# Shaping a minibinder against the helix-turn-helix domain of LdrP

The target is the CRP-type helix-turn-helix domain of LdrP, a transcriptional regulator from Thermus thermophilus: GELRARIARYLLFLADTPLSARDRQGIYVTVSHEEIADATASIRESVSKVLADLRREGLIATAYRRVYLLDLA

The starting design is a 94-residue minibinder: MTKRERMLAVAKEFKAFFKKAKAEMEANGITDGKMKPSDLQDYIGMSDEDLLALLETSVEAGVEEMIQALPKKYRPKARALFKKLKALMEEPEQ

Computed backbone of the complex, before any changes:
Amino acid sequence: GELRARIARYLLFLADTPLSARDRQGIYVTVSHEEIADATASIRESVSKVLADLRREGLIATAYRRVYLLDLA
Amino acid sequence: MTKRERMLAVAKEFKAFFKKAKAEMEANGITDGKMKPSDLQDYIGMSDEDLLALLETSVEAGVEEMIQALPKKYRPKARALFKKLKALMEEPEQ
Repeated sequence: GELRARIARYLLFLADTPLSARDRQGIYVTVSHEEIADATASIRESVSKVLADLRREGLIATAYRRVYLLDLA
Repeated sequence: MTKRERMLAVAKEFKAFFKKAKAEMEANGITDGKMKPSDLQDYIGMSDEDLLALLETSVEAGVEEMIQALPKKYRPKARALFKKLKALMEEPEQ
């Protein structure tokens, strides 16, 4: 939905900033659920659900304060 | 129990640990870590499978940042749980 698109755009925006980095698992951005919610004018619970969906679809992976961008376009 | 089932059981152990830590942090005003009670609630609110996936990815990324984000009193238990999970991840599939 619309929130999903806002979250995806925000994560891709972060990927082009100094907040991104790379390790063995790929490129990731350092961000919390709360920070994503604030940036997308949403609440933590909604963001958590969207991130879980993106993970299950194989588009991201998540770790402590990291979102790995696997196939997000 | 299969390897997967034992790993999910460890995710439940993490969830119980986070629930206890969150409650104590709120009740006692514990603030000497960067991780807030609301951060712990994010993990508590995940399904066991989603939490396990996050924990597995965190093991591969290096857990020290996550452990150091907890208040000092909780770090030994967190280290023990991550050590247990890492050992399970290294076992052959069953």

The site has a charged helical side, with target Arg44, Arg55 and Arg56, and a hairpin running from target Ala61 to Tyr68, with Tyr64 in its turn. Binder helix 3 lies along the hairpin and reaches target Gln25 in a nearby loop, while helices 2 and 4 add contacts of their own.

All structures and binding outcomes here are computed predictions, not measurements. Each variant is built on the best design so far, called the reference, and compared with it.

## Helix 3 and its neighbors at the hairpin

The first variant combines Thr57Asn, Ser58Met and Met66Phe. Binder Thr57 makes a backbone hydrogen bond with target Gln25 and rests on Thr62, Ala63 and Tyr68. Ser58 bonds to the backbone of target Tyr64, which Met66 also touches. Predicted affinity falls. Asn57 bonds to the target Thr62 backbone, and Met58 and Phe66 lie against Tyr64, but both original hydrogen bonds are gone, a plausible cost.

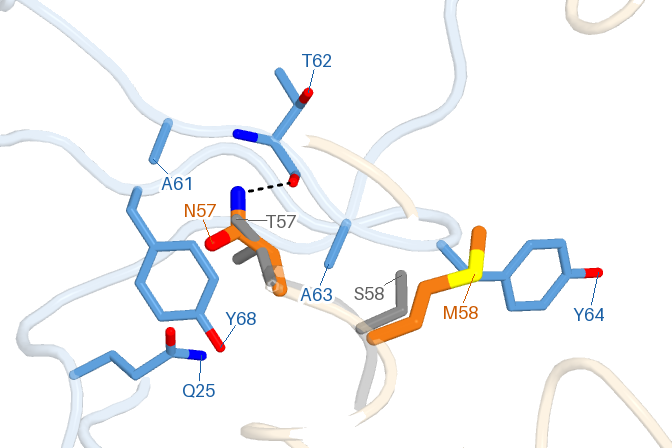
Thr57Asn and Ser58Met near target Gln25, Thr62 and Tyr64, with old side chains gray, new ones orange and target residues blue. The close-ups each come from a single predicted structure, whose polar contacts are dashed; the description keeps to bonds found in a majority of the models.

Thr57His alone puts a ring where threonine meets target Gln25 and the hairpin. It is predicted to boost binding and becomes the reference. Histidine keeps the backbone bond and adds a side-chain hydrogen bond and packing with Gln25, probably securing that loop.

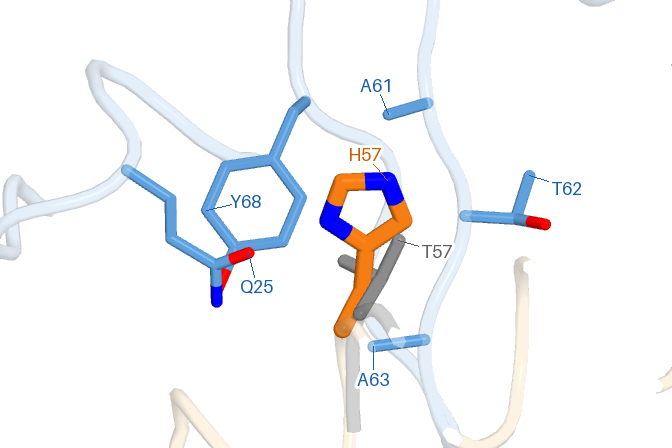
Thr57His beside target Gln25, Ala61 and Ala63.

Next, His57Thr replaces that partner of target Gln25, while Arg6Lys alters a position with no lasting target contact. Predicted affinity falls. Threonine returns to target Thr62 and Tyr68, and losing the extra Gln25 bond may outweigh hydrogen bonds gained elsewhere.

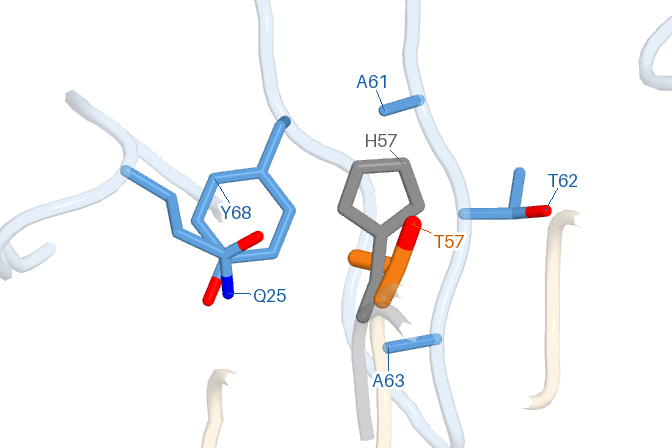
His57Thr with target Gln25, Thr62 and Tyr68.

Asp39Glu, Leu54Ala and Met66Phe change a salt bridge to target Arg44 and packing against Ala63 and Tyr64, respectively. Predicted affinity holds about level, and the reference stays. The longer Glu39 pairs with target Arg65 instead, Ala54 only grazes the hairpin, and Phe66 stays on Tyr64. Gains and losses may cancel.

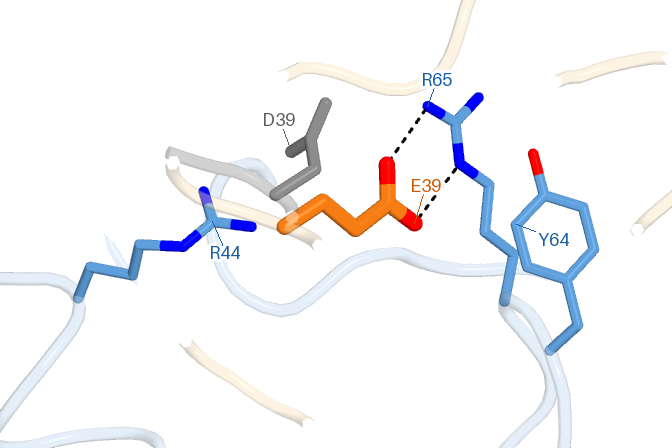
Asp39Glu among target Arg44, Tyr64 and Arg65.

Asp50Gln, Ala61Glu and Glu65Asp alter the binder's salt bridge with target Arg55 and its contacts with Arg66 and Tyr64. Predicted affinity falls sharply. The complex has no reliable arrangement, so contacts cannot show which mutation is responsible.

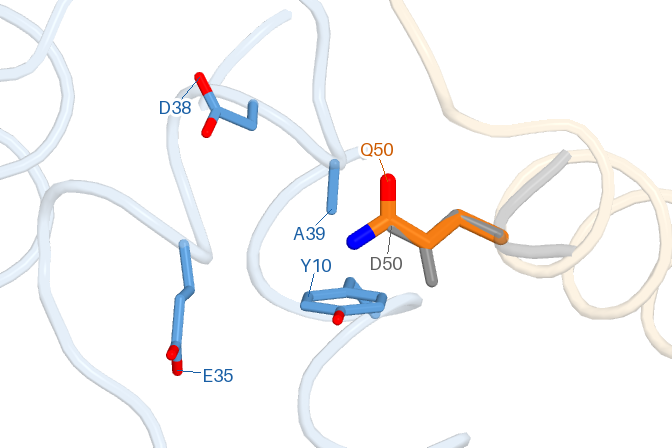
Asp50Gln, with the old binder laid onto the new pose, near target Tyr10, Glu35, Asp38 and Ala39.

Ser58Gln lengthens the side chain that bonds to the target Tyr64 backbone. This is predicted to diminish binding greatly, and the binder's placement becomes uncertain. Perhaps glutamine is hard to accommodate alongside the binder's His57.

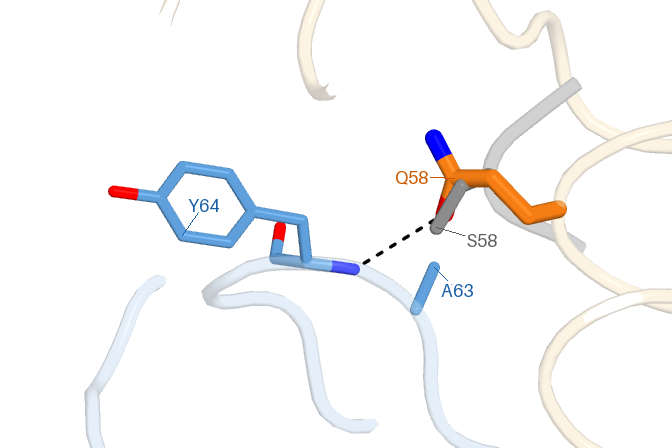
Ser58Gln beside target Ala63 and Tyr64.

Tyr43Trp, Ala53Asn and Ala61Tyr all add bulk. The old residues brush target Tyr64, brush Thr62 and lean on Arg66, respectively. Predicted affinity falls steeply. Crowding is possible, but there is no trustworthy pose in which to check.

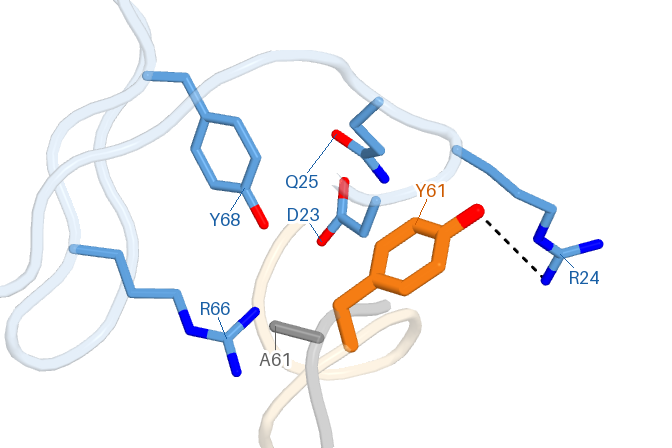
Binder Ala61Tyr near target Gln25, Arg66 and Tyr68.

His57Thr and Ser58Gln now come together with Glu91Ser, changing the partners of target Gln25 and Tyr64 plus a loop residue outside the interface. Predicted affinity rises sharply, and all three mutations carry forward. Gln58 keeps the Tyr64 backbone bond and covers target Ala63, Thr57 sits on Thr62 and Tyr68, and binder Glu65 gains a salt bridge to target Arg66.

Both helix 3 mutations appear in earlier setbacks, which suggests that glutamine fits when its neighbor is the smaller threonine. A contribution from Glu91Ser cannot be excluded.

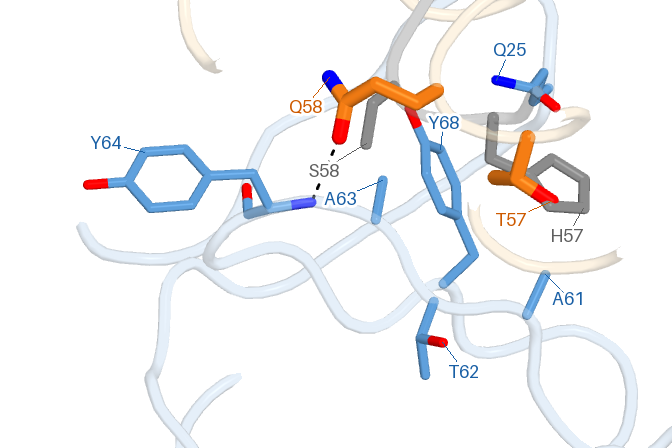
His57Thr and Ser58Gln against target Gln25, Thr62, Ala63, Tyr64 and Tyr68.

## Helix 2 at target Arg44

Ser38Gln extends a serine that hydrogen-bonds to target Arg44. The mutation is predicted to diminish binding markedly. Gln38 touches the arginine without that bond, and helix 3 loses contacts with target Gln25 and Ala63, hinting that the longer side chain shifts the whole binder.

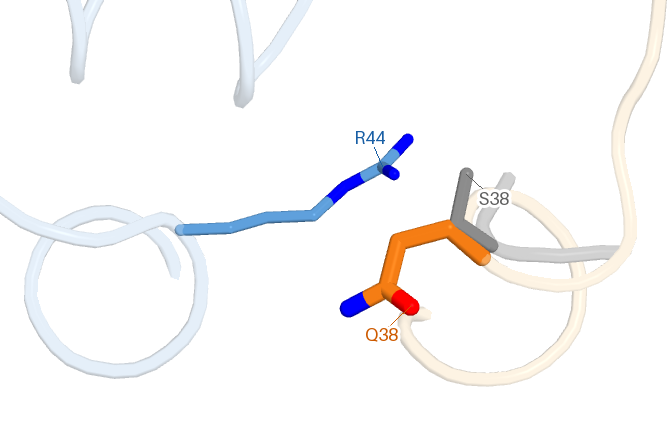
Ser38Gln next to target Arg44.

## Around the hairpin and the Gln25 loop

Leu54His, Glu60Tyr and Glu65Trp introduce rings. Leu54 lies on target Thr62 and Ala63, Glu60 on Gln25, and Glu65 on Tyr64 while pairing with Arg66. Predicted affinity is essentially unchanged, so none is kept. His54 hydrogen-bonds to target Thr62, Tyr60 makes a backbone bond with Arg24, and Trp65 spreads over Tyr64 and Arg66, possibly offsetting the lost salt bridge.

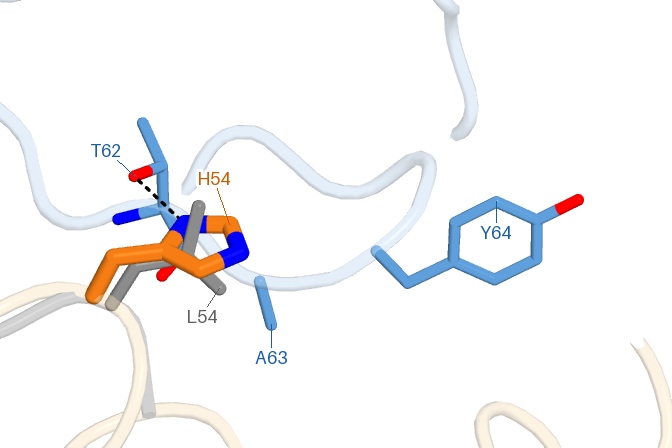
Leu54His over target Thr62, Ala63 and Tyr64.

Met35Ile swaps a binder loop residue resting against target Tyr64. Predicted affinity hardly moves, and methionine stays. Isoleucine makes the same contact, so either hydrophobic shape seems to serve.

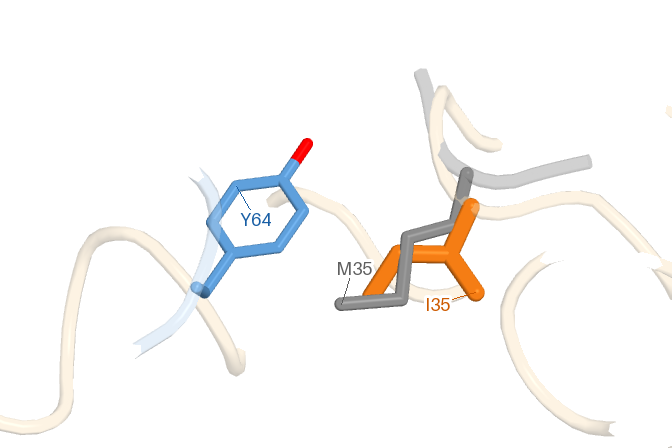
Met35Ile against target Tyr64.

Arg6Gln, Leu54Ile and Ala61Asn follow. Arg6 is off the interface, Leu54 covers target Thr62 and Ala63, and binder Ala61 skims target Asp23, Gln25, Arg66 and Tyr68. Predicted affinity falls a long way. Asn61 hydrogen-bonds to Gln25 and Tyr68, but Ile54 moves to target Arg55 and Thr57 loses its backbone bond. The new bonds may come at the price of unseating helix 3.

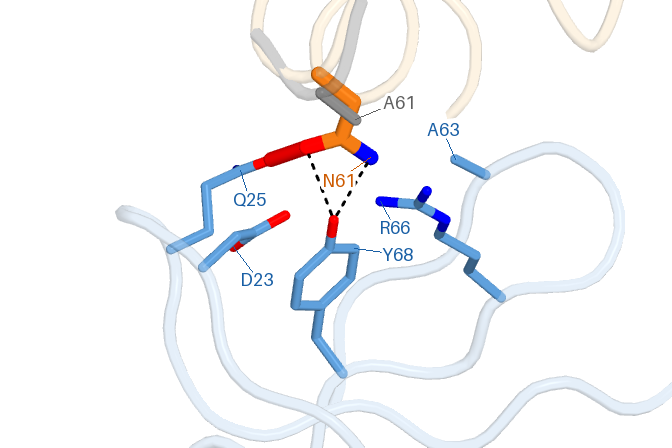
Binder Ala61Asn among target Asp23, Gln25, Arg66 and Tyr68.

Leu54Ser and Thr57Ile replace residues that both lie against target Thr62. Together they are predicted to diminish binding. Ser54 bonds to the Thr62 backbone and Ile57 contacts target Gln25, Ala61 and Tyr68. Leucine's packing and the binder's Glu65 salt bridge disappear, and either loss could matter.

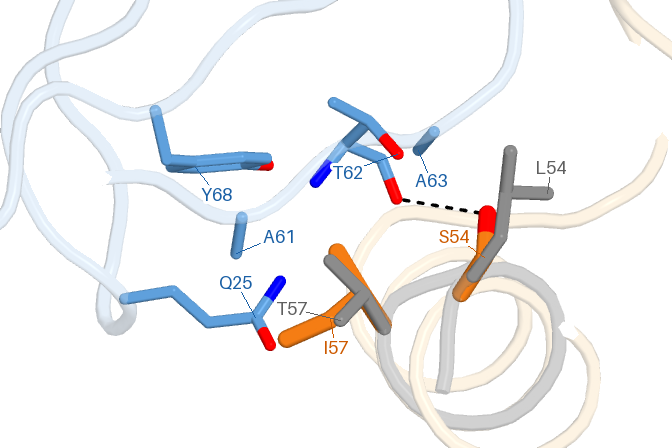
Thr57Ile and Leu54Ser with target Gln25, Ala61, Thr62 and Tyr68.

Ala61Ser adds just a hydroxyl to the binder, at its light contact between the target's Gln25 loop and hairpin. Predicted affinity falls sharply, with no dependable pose to inspect. A polar group may be costly here if it sheds water without finding a suitable partner.

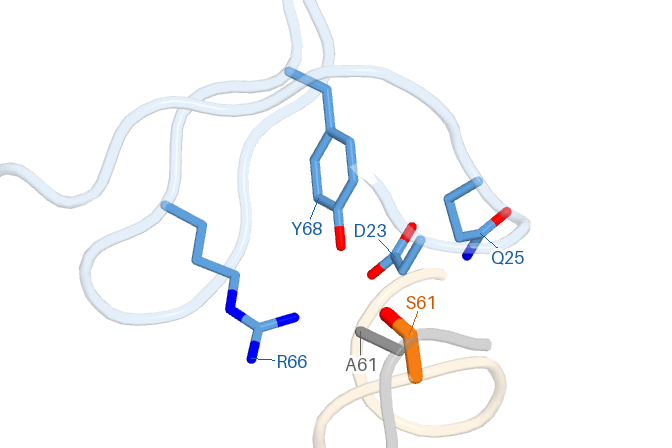
Binder Ala61Ser near target Asp23, Gln25, Arg66 and Tyr68.

Ala61Ile changes the same alanine, along with Gln58Glu at target Ala63 and Tyr64, and Lys72Glu away from the interface. The set is predicted to diminish binding. Glu58 preserves glutamine's contacts and Ile61 meets target Arg66, but Thr57 lets go of Gln25 and Thr62. Extra bulk may be pushing the helix away.

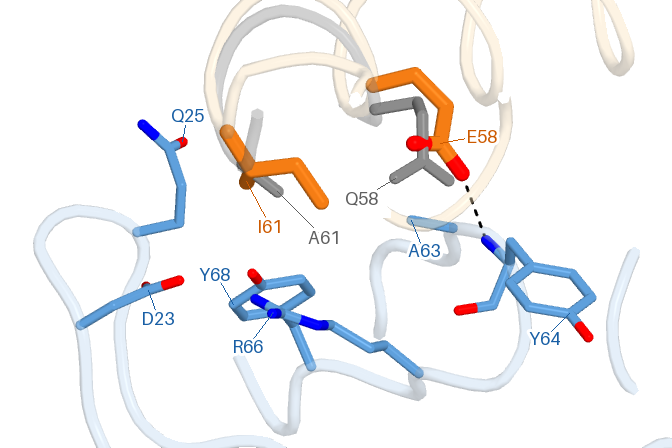
Binder Ala61Ile and Gln58Glu with target Gln25, Ala63, Tyr64 and Arg66.

Ser38Asp and Asp39Glu alter polar partners of target Arg44, while Gln58Glu charges the residue bonded to the Tyr64 backbone. Predicted affinity stays much the same, as does the reference. Asp38 rests on Arg44, Glu39 pairs with target Arg65, and Glu58 keeps the backbone bond, probably because acid and amide can both accept it.

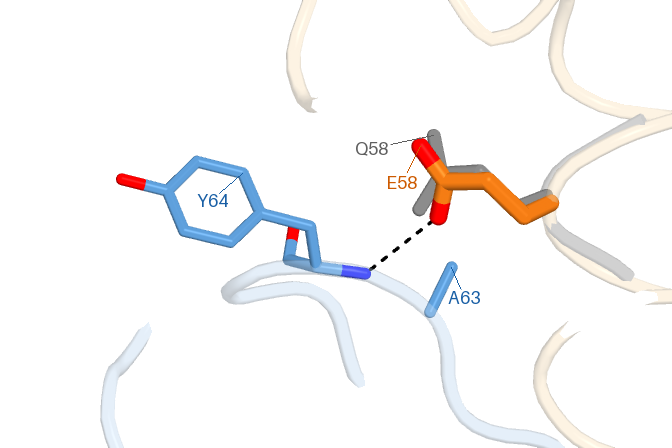
Gln58Glu beside target Ala63 and Tyr64.

Glu65Ile puts a branched hydrocarbon in place of the acid touching target Tyr64 and pairing with Arg66. A large fall in predicted affinity follows, and the docking is unresolved. Lost charge may contribute, but the earlier Trp65 variant tolerates that, so reach or shape could count too.

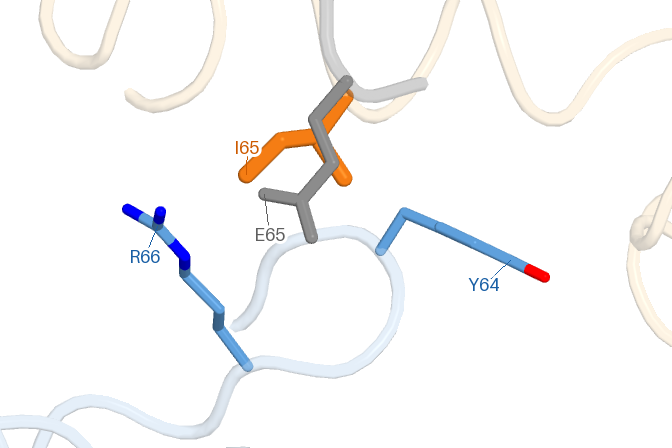
Glu65Ile near target Tyr64 and Arg66.

## Helix 2 and the loop after it

Tyr43Met and Met46Ser change residues that only glance off target Tyr64 and Arg55. Predicted affinity rises slightly, and both join the reference. Flexible Met43 settles against Tyr64, and Ser46 hydrogen-bonds to target Arg56. Binder Lys36 gains a salt bridge with target Glu34 while Asp39 loses its own with Arg44, the kind of trade that may keep the gain small.

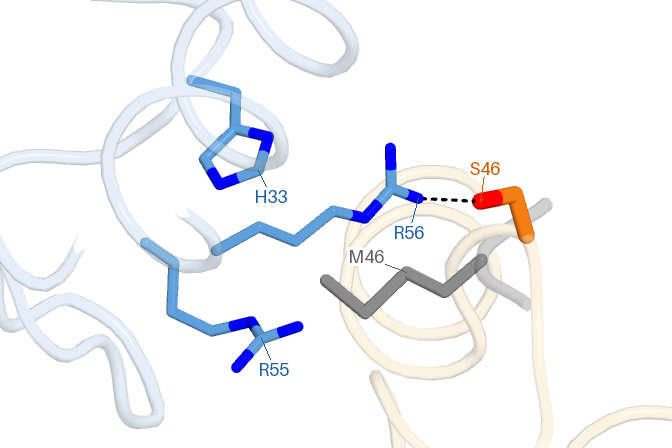
Met46Ser with target His33, Arg55 and Arg56.

Ser46Tyr and Thr57Gln enlarge that partner of target Arg56 and the threonine contacting Gln25, Thr62 and Tyr68. The pair is predicted to diminish binding substantially. Tyr46 lies on target Ala52 and Gln57 on target Ala61. Both positions lose their hydrogen bonds and Met43 leaves Tyr64, which together probably explain the decline.

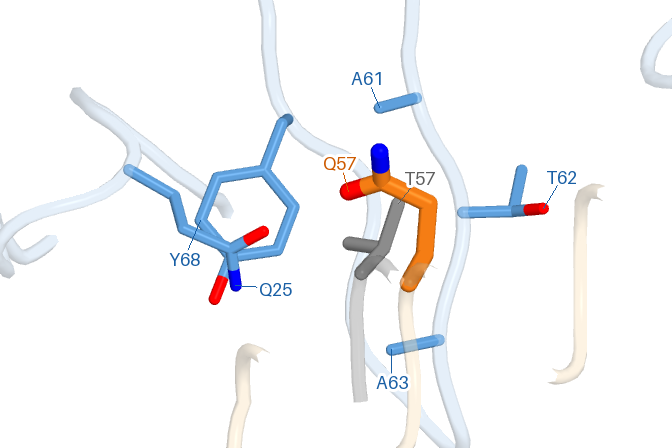
Thr57Gln among target Gln25, Ala61, Thr62 and Tyr68.

## The interface as a whole

The best design carries Tyr43Met, Met46Ser, Ser58Gln and Glu91Ser. Its predicted affinity is far above the starting design's, and its interface is modeled with confidence.

Its sequence is: MTKRERMLAVAKEFKAFFKKAKAEMEANGITDGKMKPSDLQDMIGSSDEDLLALLETQVEAGVEEMIQALPKKYRPKARALFKKLKALMESPEQ

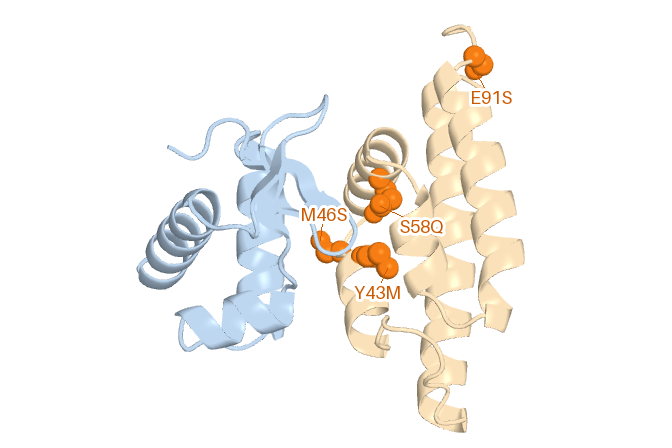
The final complex, with the target pale blue, the binder pale orange and side chains that differ from the start as orange spheres.

The predictions favor a helix seated closely along the target hairpin. Binder Leu54 supplies hydrophobic packing, compact Thr57 holds the backbone bond to target Gln25, and Gln58 covers Ala63 while bonding to the Tyr64 backbone. Positions 57 and 58 are best chosen together, avoiding histidine beside glutamine. Alanine is favored at binder position 61: every variant replacing it loses predicted affinity, though only serine is tested alone.

Around that core, the models favor hydrophobic side chains at binder positions 35, 43, 66 and 69 to surround target Tyr64. Acids suit the target's arginines, with Asp42 at Arg44, Asp50 at Arg55 and Arg56, Glu60 at Arg24 and Glu65 at Arg66. Small serines suit binder positions 38 and 46. The predictions argue against glutamine at 38, isoleucine at 65, and new contacts bought by pulling helix 3 away from target Gln25.